Interviewer: How does an antibody hold a site where a helix mixes small alanines with charged side chains, beside strands and loops that offer backbone hydrogen bonds? That is the problem posed by our target, a PepSY domain-containing protein from Pseudomonadota.

The target sequence is: MQLRHMLLAASTLSLATVAFAGPQCTDTPKTGWLTEEAMKQKIAADGYTIDKFKVTAGNCYEIYGKDKNGQKAEVYFNPVDGNVVKAKQG

The starting antibody Fv is: VH: EVQLVQSGAEVKKPGSSVKVSCKASGLIFRYSLISWVRQAPGQGLEWMGVIIPYNGKANYAQKFQGRVTITADESTSTAYMELSSLRSEDTAVYYCARRHVSFFGLAYWGQGTLVTVSS VL: NFMLTQPHSVSESPGKTVTISCTRSSGSIRFPLVQWYQQRPGSAPTTVIYEYNKRPSGVPDRFSGSIDSSSNSASLTISGLKTEDEADYYCQSRDSKNNVYVFGGGTKLTVL

Here is the predicted structure of the unmutated complex.
């Protein structure tokens, strides 16, 4: 009985460690989100100004702007309901 | 294109009320901050108040508190300003205006509505 | 409550520079932010400066703004004056607590 040589090719599966840089806002698909135009207008109605507007990897709308006091602010919004998830003053 | 179109000029008697309309287009009305500003002949700009249509919350300048009512109708995309107990000094051009999203200034203005209060 | 005080009128010749002041009566001029409007006769106002010194798209760079903490004032400066700059100019700030806007009394600019 001869031993069969089996070459097992070991595939190295690289698991990248993903460091999340910000909050997770929603698992809702983008079809269920407020549009960017609607969201920007709601953010302004809530007393902010908008210098920059982003969609984050955590499915948030993020702004850099000014709060109602005119102070620099970075704010994350849930794109489904427009509520603040996290706010940072700069 | 954002447009604010106001109702036509009015002549009123002292003690009556006036209601000026401001129809908005080219924007998402329910989230628009709509302010009202008046200007008496030869005088400066005077801010009266603001409304947020989606929650109906209005804030008024102290001078007009108790005489002004600002409302919004989302179904017609129209804001209204009603000024009661009119006096001759209420003769002015009344503007509606909308805030810009990027700054606290009033970026979009209606054409103005002349209200004349005379006996 | 606070007031914004402007000179009633200013005049200057074409090609020259004019500065219009806006002095805040109480609280700091630095907060919250100052805007400037131009109003030509028979027209609605337009924004020429926001956040003290920023220009909206389409506003010429000869319009500039500044603040001076020692006098508690903002200034609008128009260089290279043109006859088309003849207008009324208003500064504006706000009380952040209640979204209350405050306008200055306005300044009539005459270009002679």
């Amino acid at each position: 009985m001869q031993l069969r040589h089996m070459l097992l090719a070991a595939s190295t599966l690289s698991l990248a460690t993903v460091a999340f840089a910000g909050p997770q806002c929603t698992d809702t698909p983008k079809t269920g989100w407020l549009t960017e135009e609607a969201m920007k207008q709601k953010i302004a109605a809530d007393g902010y100004t908008i210098d920059k507007f982003k969609v984050t990897a955590g499915n948030c709308y993020e702004i850099y702007g000014k709060d109602k006091n005119g102070q620099k602010a970075e704010v994350y919004f849930n794109p489904v309901d427009g509520n603040v998830v996290k706010a940072k003053q700069g | 294109e954002v447009q604010l179109v106001q109702s036509g000029a009015e002549v009123k008697k002292p003690g009556s009320s006036v209601k000026v309309s401001c129809k908005a287009s080219g924007l998402i009305f329910r989230y628009s901050l709509i302010s009202w500003v008046r200007q008496a002949p030869g005088q400066g700009l005077e801010w009266m108040g603001v409304i947020i249509p989606y929650n109906g919350k209005a804030n008024y300048a102290q001078k007009f508190q108790g005489r002004v009512t600002i409302t919004a109708d989302e179904s017609t995309s129209t804001a209204y300003m009603e000024l009661s107990s009119l006096r001759s000094e209420d003769t002015a051009v009344y503007y509606c205006a909308r805030r810009h999203v990027s700054f606290f200034g009033l970026a979009y203005w209606g054409q103005g509505t002349l209200v004349t209060v005379s006996s | 409550n606070f007031m914004l005080t402007q000179p009633h009128s200013v005049s200057e010749s074409p090609g020259k520079t004019v500065t219009i002041s806006c002095t805040r009566s109480s609280g700091s001029i630095r907060f919250p932010l100052v805007q400037w409007y131009q109003q030509r006769p028979g027209s609605a106002p337009t924004t020429v400066i926001y956040e003290y010194n920023k220009r909206p798209s389409g506003v010429p760079d000869r319009f500039s703004g500044s603040i001076d903490s020692s006098s508690n004032s903002a200034s609008l400066t128009i260089s290279g004056l043109k006859t088309e700059d003849e207008a009324d100019y208003y500064c504006q700030s706000r009380d952040s607590k209640n979204n209350v806007y405050v306008f200055g009394g306005g300044t009539k600019l005459t270009v002679l």

Designer: All the structures and binding effects here are computed predictions, not laboratory measurements. H: and L: mark the antibody's heavy and light chains, each numbered sequentially, and unprefixed residues are the target's. Each candidate is compared with the working design, the best so far.

Interviewer: What happens to affinity with H:Val101Asp + L:Pro32Gln?

Designer: Predicted affinity falls. H:Val101 rests against Gln41 and Ala44 and pairs its backbone with that of Ile50, while L:Pro32 lies against Asn69. The candidate has no reliable bound arrangement. Burying a charge against the helix may be costly, but either mutation could be responsible.

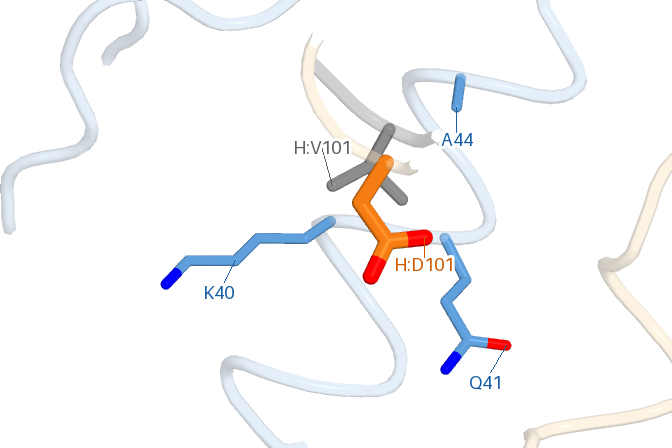
H:Val101Asp is overlaid on the earlier pose, with the old side chain gray, the new one orange, and target Lys40, Gln41 and Ala44 blue. These views use one predicted model apiece and draw its polar contacts as dashes; only those that persist from model to model count as bonds in the text.

Interviewer: True or false: L:Glu51Thr changes binding very little.

Designer: True, as modelled. The glutamate forms a salt bridge with Lys66 but sits near the negative Asp51, so losing both attraction and repulsion may even out. Threonine makes no lasting contact. Elsewhere, H:Phe104 gains packing against Gly47, Tyr48 and Lys68, and L:Ser96 stops packing against Asn69. The working design keeps glutamate.

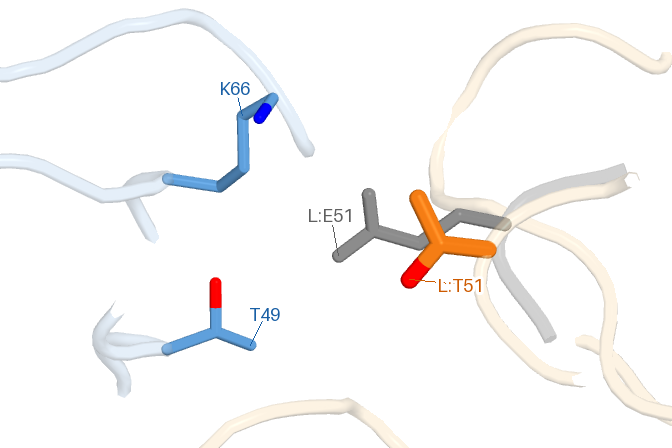
L:Glu51Thr is shown with target Thr49 and Lys66.

Interviewer: Would H:Leu33Phe + L:Phe31Ser bind better or worse?

Designer: Worse, by prediction. H:Leu33 covers Ala45, and L:Phe31 grazes Asn69 and Gln71. The new contacts are uncertain. A larger ring might crowd the helix, though the two mutations cannot be separated.

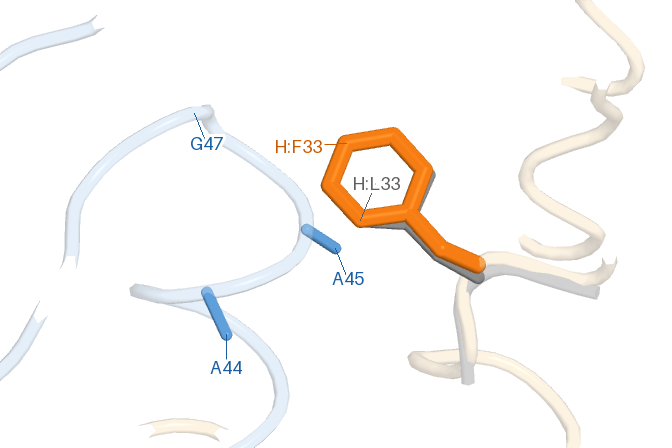
H:Leu33Phe is shown with target Ala44, Ala45 and Gly47.

Interviewer: Would you anticipate weaker binding from H:Phe104His?

Designer: Yes, weaker binding is expected. This phenylalanine in the third heavy-chain loop leans on Thr49, and with histidine the complex cannot be placed confidently. A smaller, more polar ring probably suits that patch less well.

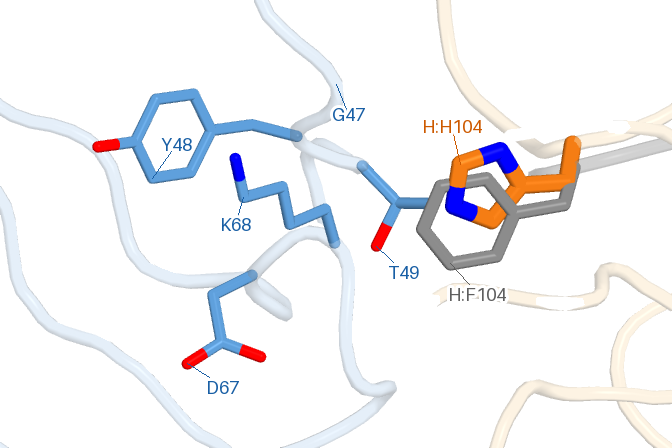
H:Phe104His appears among target Gly47, Tyr48, Thr49, Asp67 and Lys68.

Interviewer: Tell me whether H:Arg98Tyr gains or loses affinity.

Designer: It loses predicted affinity. The arginine only brushes Gln41, and tyrosine yields no dependable pose, so contacts explain little. The base of this loop may need a flexible or positive side chain.

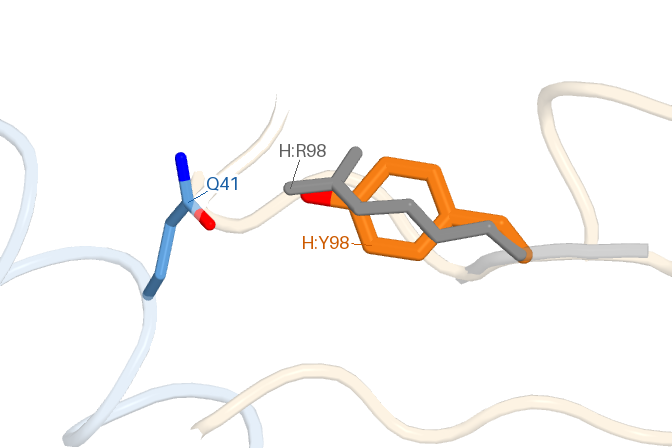
H:Arg98Tyr is overlaid on the earlier pose beside target Gln41.

Interviewer: Would H:Ile28Leu strengthen the grip?

Designer: No, computed binding stays roughly where it is. Isoleucine, in the first heavy-chain loop, touches Glu37, Ala38 and Gln41, with a backbone hydrogen bond to Gln41. Leucine keeps only the Glu37 and Ala38 packing, which suggests this link to Gln41 is dispensable. Isoleucine stays.

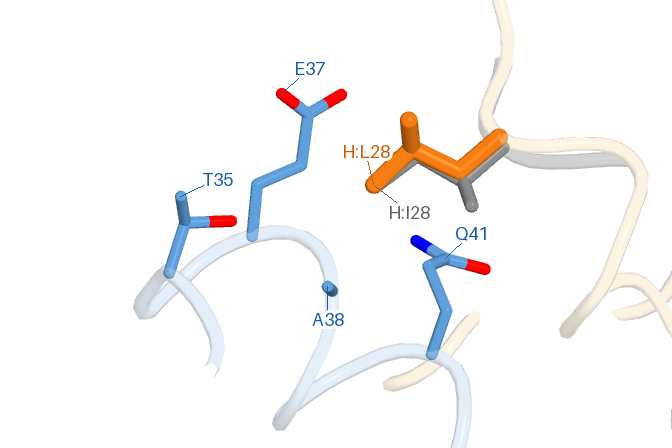
H:Ile28Leu is shown with target Glu37, Ala38 and Gln41.

Interviewer: What does H:Arg99Phe + L:Ser96Asp do to affinity?

Designer: Modelled affinity falls. H:Arg99 lies against Ala44 and hydrogen-bonds to the backbones of Ala44 and Tyr48, while L:Ser96 touches and hydrogen-bonds to Asn69. No convincing pose emerges for the pair. Phenylalanine cannot replace arginine's hydrogen bonds, although the aspartate may also contribute.

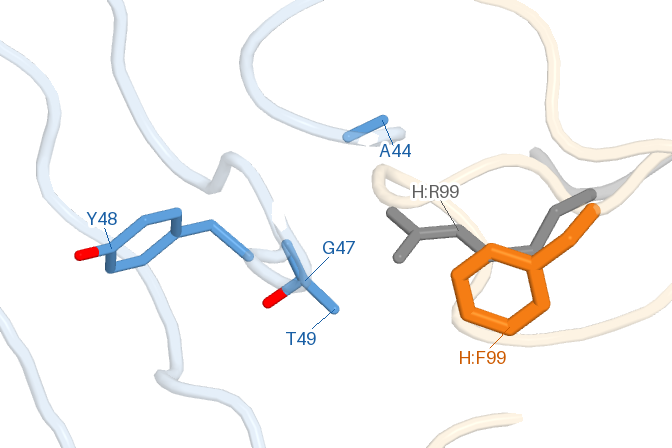
H:Arg99Phe is overlaid on the earlier pose near target Ala44 and Tyr48.

Interviewer: True or false: H:Arg99Leu alone makes little difference.

Designer: False; predicted binding deteriorates, and the pose becomes uncertain. This isolates the arginine. Leucine offers hydrocarbon for packing, but its side chain has nothing to donate to backbone carbonyls, a likely reason for the loss.

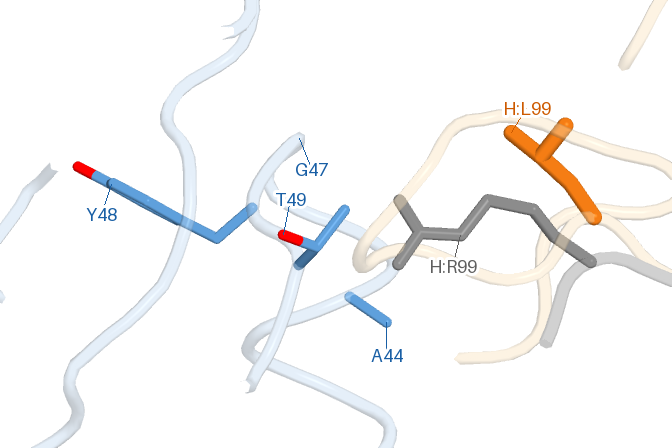
H:Arg99Leu is overlaid on the earlier pose near target Ala44, Gly47 and Tyr48.

Interviewer: Would H:Arg99Asn bind better or worse?

Designer: Worse than the working design, the prediction says, with no trustworthy new contacts. Asparagine can donate hydrogen bonds, but it is short and neutral. Bridging Ala44 and Tyr48 seems to take arginine's reach or its charged tip.

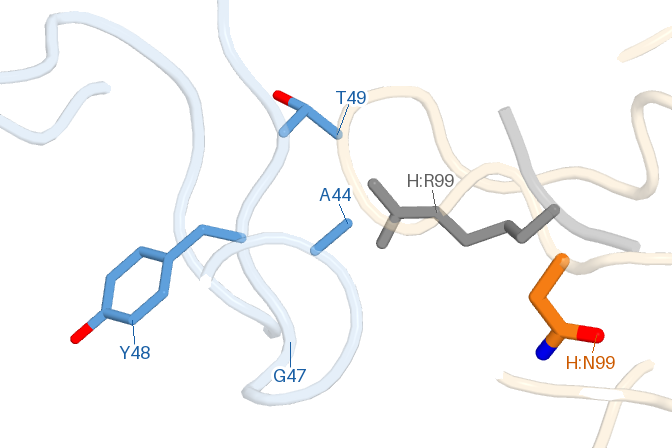
H:Arg99Asn is overlaid on the earlier pose near target Ala44, Tyr48 and Thr49.

Interviewer: Would you expect H:Ile28Asn to bind less well?

Designer: No, comparable binding is expected. Asparagine gives up isoleucine's packing on the helix but keeps the backbone hydrogen bond to Gln41. Taken with leucine, this suggests a tolerant position. The working design is unchanged.

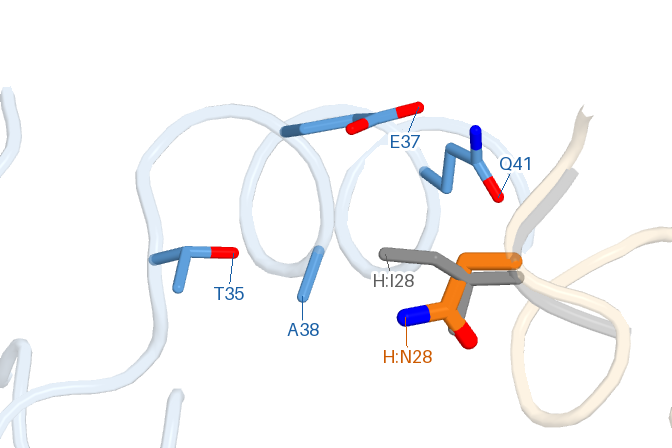
H:Ile28Asn is shown with target Glu37, Ala38 and Gln41.

Interviewer: Does H:Arg99Tyr + H:Ser102Thr gain or lose affinity?

Designer: It loses computed affinity. H:Ser102 only skims Thr49 and Ile50, and neither new residue can be located reliably. Given the other replacements of H:Arg99, losing its hydrogen bonds is the likelier cause.

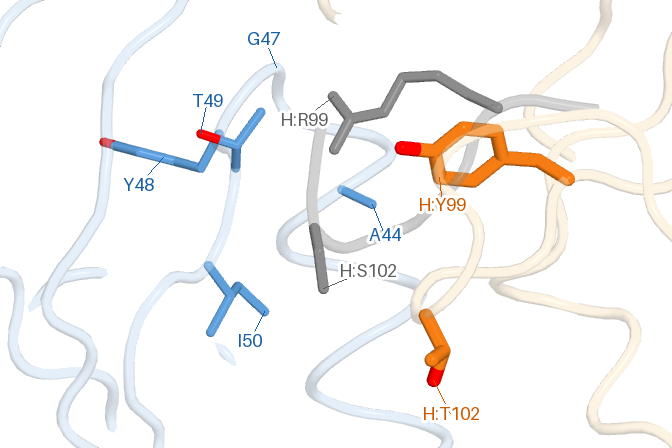
H:Arg99Tyr + H:Ser102Thr is shown with target Ala44, Tyr48, Thr49 and Ile50.

Interviewer: Would H:Tyr31Leu + H:Phe103Tyr tighten the hold?

Designer: No, it weakens the predicted grip. H:Tyr31 spreads across Ala38, Gln41 and Lys42, whereas H:Phe103 hardly reaches Thr49. The candidate's pose is unresolved. Leucine may cover the helix less well than a broad ring, but its effect is not isolated.

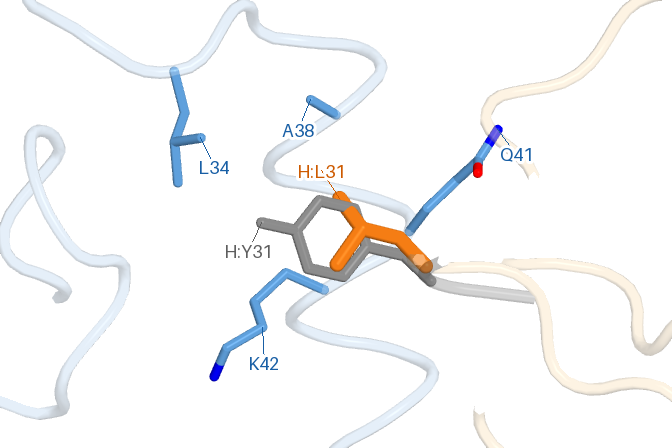
H:Tyr31Leu appears beside target Leu34, Ala38, Gln41 and Lys42.

Interviewer: What happens to affinity with H:Arg98Lys + H:Ser102Tyr?

Designer: Predicted affinity rises, and this becomes the working design. Two glancing contacts turn into definite ones: H:Lys98 hydrogen-bonds to Gln41, and H:Tyr102 settles against Ile50. Meanwhile H:Ile28 loses its packing and hydrogen bond with Gln41, and H:Tyr54 loses its hydrogen bond to Asp46. An amine meeting an amide and a ring covering a hydrophobic side chain plausibly outweigh those losses, though neither mutation can take the credit alone.

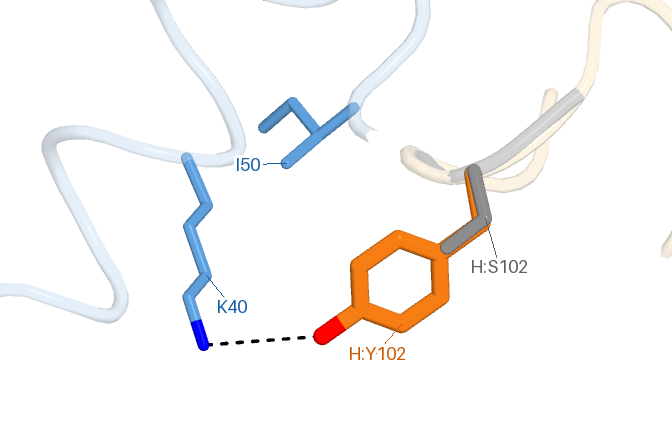
H:Ser102Tyr is shown with target Lys40 and Ile50.

Interviewer: True or false: H:Tyr31Val + L:Phe31Thr leaves binding much the same.

Designer: False; modelled binding deteriorates sharply. In the working design, H:Tyr31 covers Leu34, Ala38, Gln41 and Lys42, and L:Phe31 rests on Gln71. The candidate finds no credible pose. Short, branched side chains probably cannot fill the space these rings occupy, but each one's share is unknown.

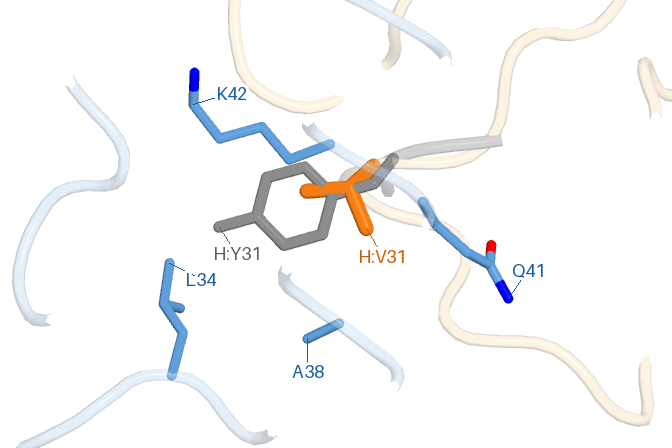
H:Tyr31Val appears beside target Leu34, Ala38, Gln41 and Lys42.

Interviewer: Would H:His100Ser bind better or worse?

Designer: Far better, by prediction, and it joins the working design. Neither histidine nor serine touches the target consistently, and the only other change is that L:Arg94 stops packing against Lys68. The contacts do not explain the gain. Perhaps a smaller residue lets the loop settle with less strain.

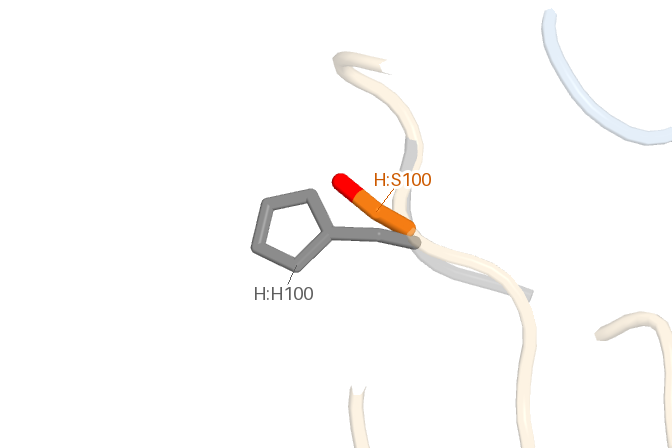
H:His100Ser is shown with no target residue near enough to draw.

Interviewer: Would you anticipate weaker binding from H:Gly26Leu?

Designer: No, better binding is expected, and the mutation is kept. Glycine just grazes Glu37, and leucine has no persistent target contact, so the interface offers no explanation. Replacing a flexible glycine might steady the first heavy-chain loop.

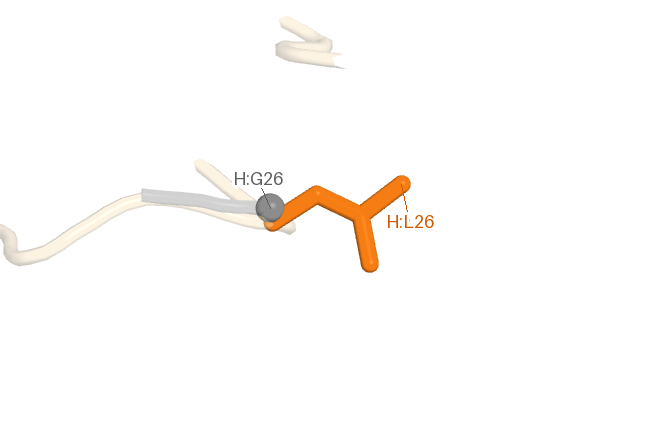
H:Gly26Leu is shown with no target residue within drawing range.

Interviewer: Which design comes out best overall?

Designer: The one carrying H:Gly26Leu + H:Arg98Lys + H:His100Ser + H:Ser102Tyr. It is predicted to bind far better than the start, with a confidently modelled interface.

Its sequence is: VH: EVQLVQSGAEVKKPGSSVKVSCKASLLIFRYSLISWVRQAPGQGLEWMGVIIPYNGKANYAQKFQGRVTITADESTSTAYMELSSLRSEDTAVYYCAKRSVYFFGLAYWGQGTLVTVSS VL: NFMLTQPHSVSESPGKTVTISCTRSSGSIRFPLVQWYQQRPGSAPTTVIYEYNKRPSGVPDRFSGSIDSSSNSASLTISGLKTEDEADYYCQSRDSKNNVYVFGGGTKLTVL

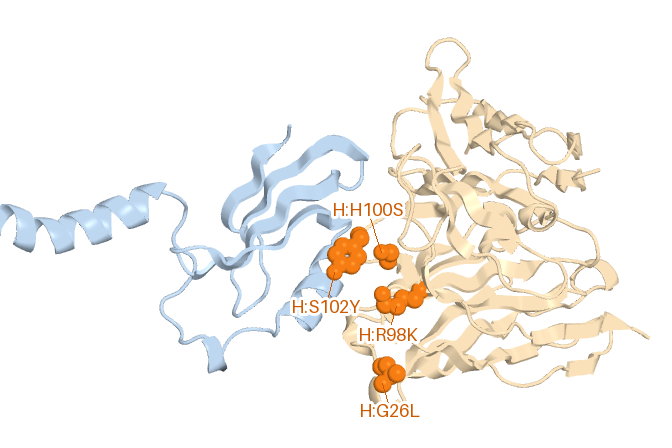
The whole final complex has the target in pale blue, the binder in pale orange, and side chains that differ from the start as orange spheres.

Interviewer: So what does this target want from a binder?

Designer: The predictions favor a third heavy-chain loop that engages the target's backbone. The clearest preference is for H:Arg99 bridging Ala44 and Tyr48. Nearby, nonpolar H:Val101 fits against the helix and pairs with the Ile50 backbone, H:Phe104 covers Thr49, and H:Lys98 and H:Tyr102, favored as a pair, reach Gln41 and Ile50.

Around that core, they favor keeping aromatic H:Tyr31 on Gln41 and Lys42, H:Leu33 on Ala45, L:Phe31 on Gln71 and L:Pro32 on Asn69, although that evidence comes from paired mutations. Away from direct contact, they prefer small H:Ser100 and nonpolar H:Leu26. H:Ile28 and L:Glu51 tolerate the replacements tried.

They argue against replacing H:Arg99, putting tyrosine at H:98 or putting histidine at H:104. More tentatively, they disfavor a negative charge at H:101, extra bulk at H:33, and shrinking the rings at H:31 and L:31.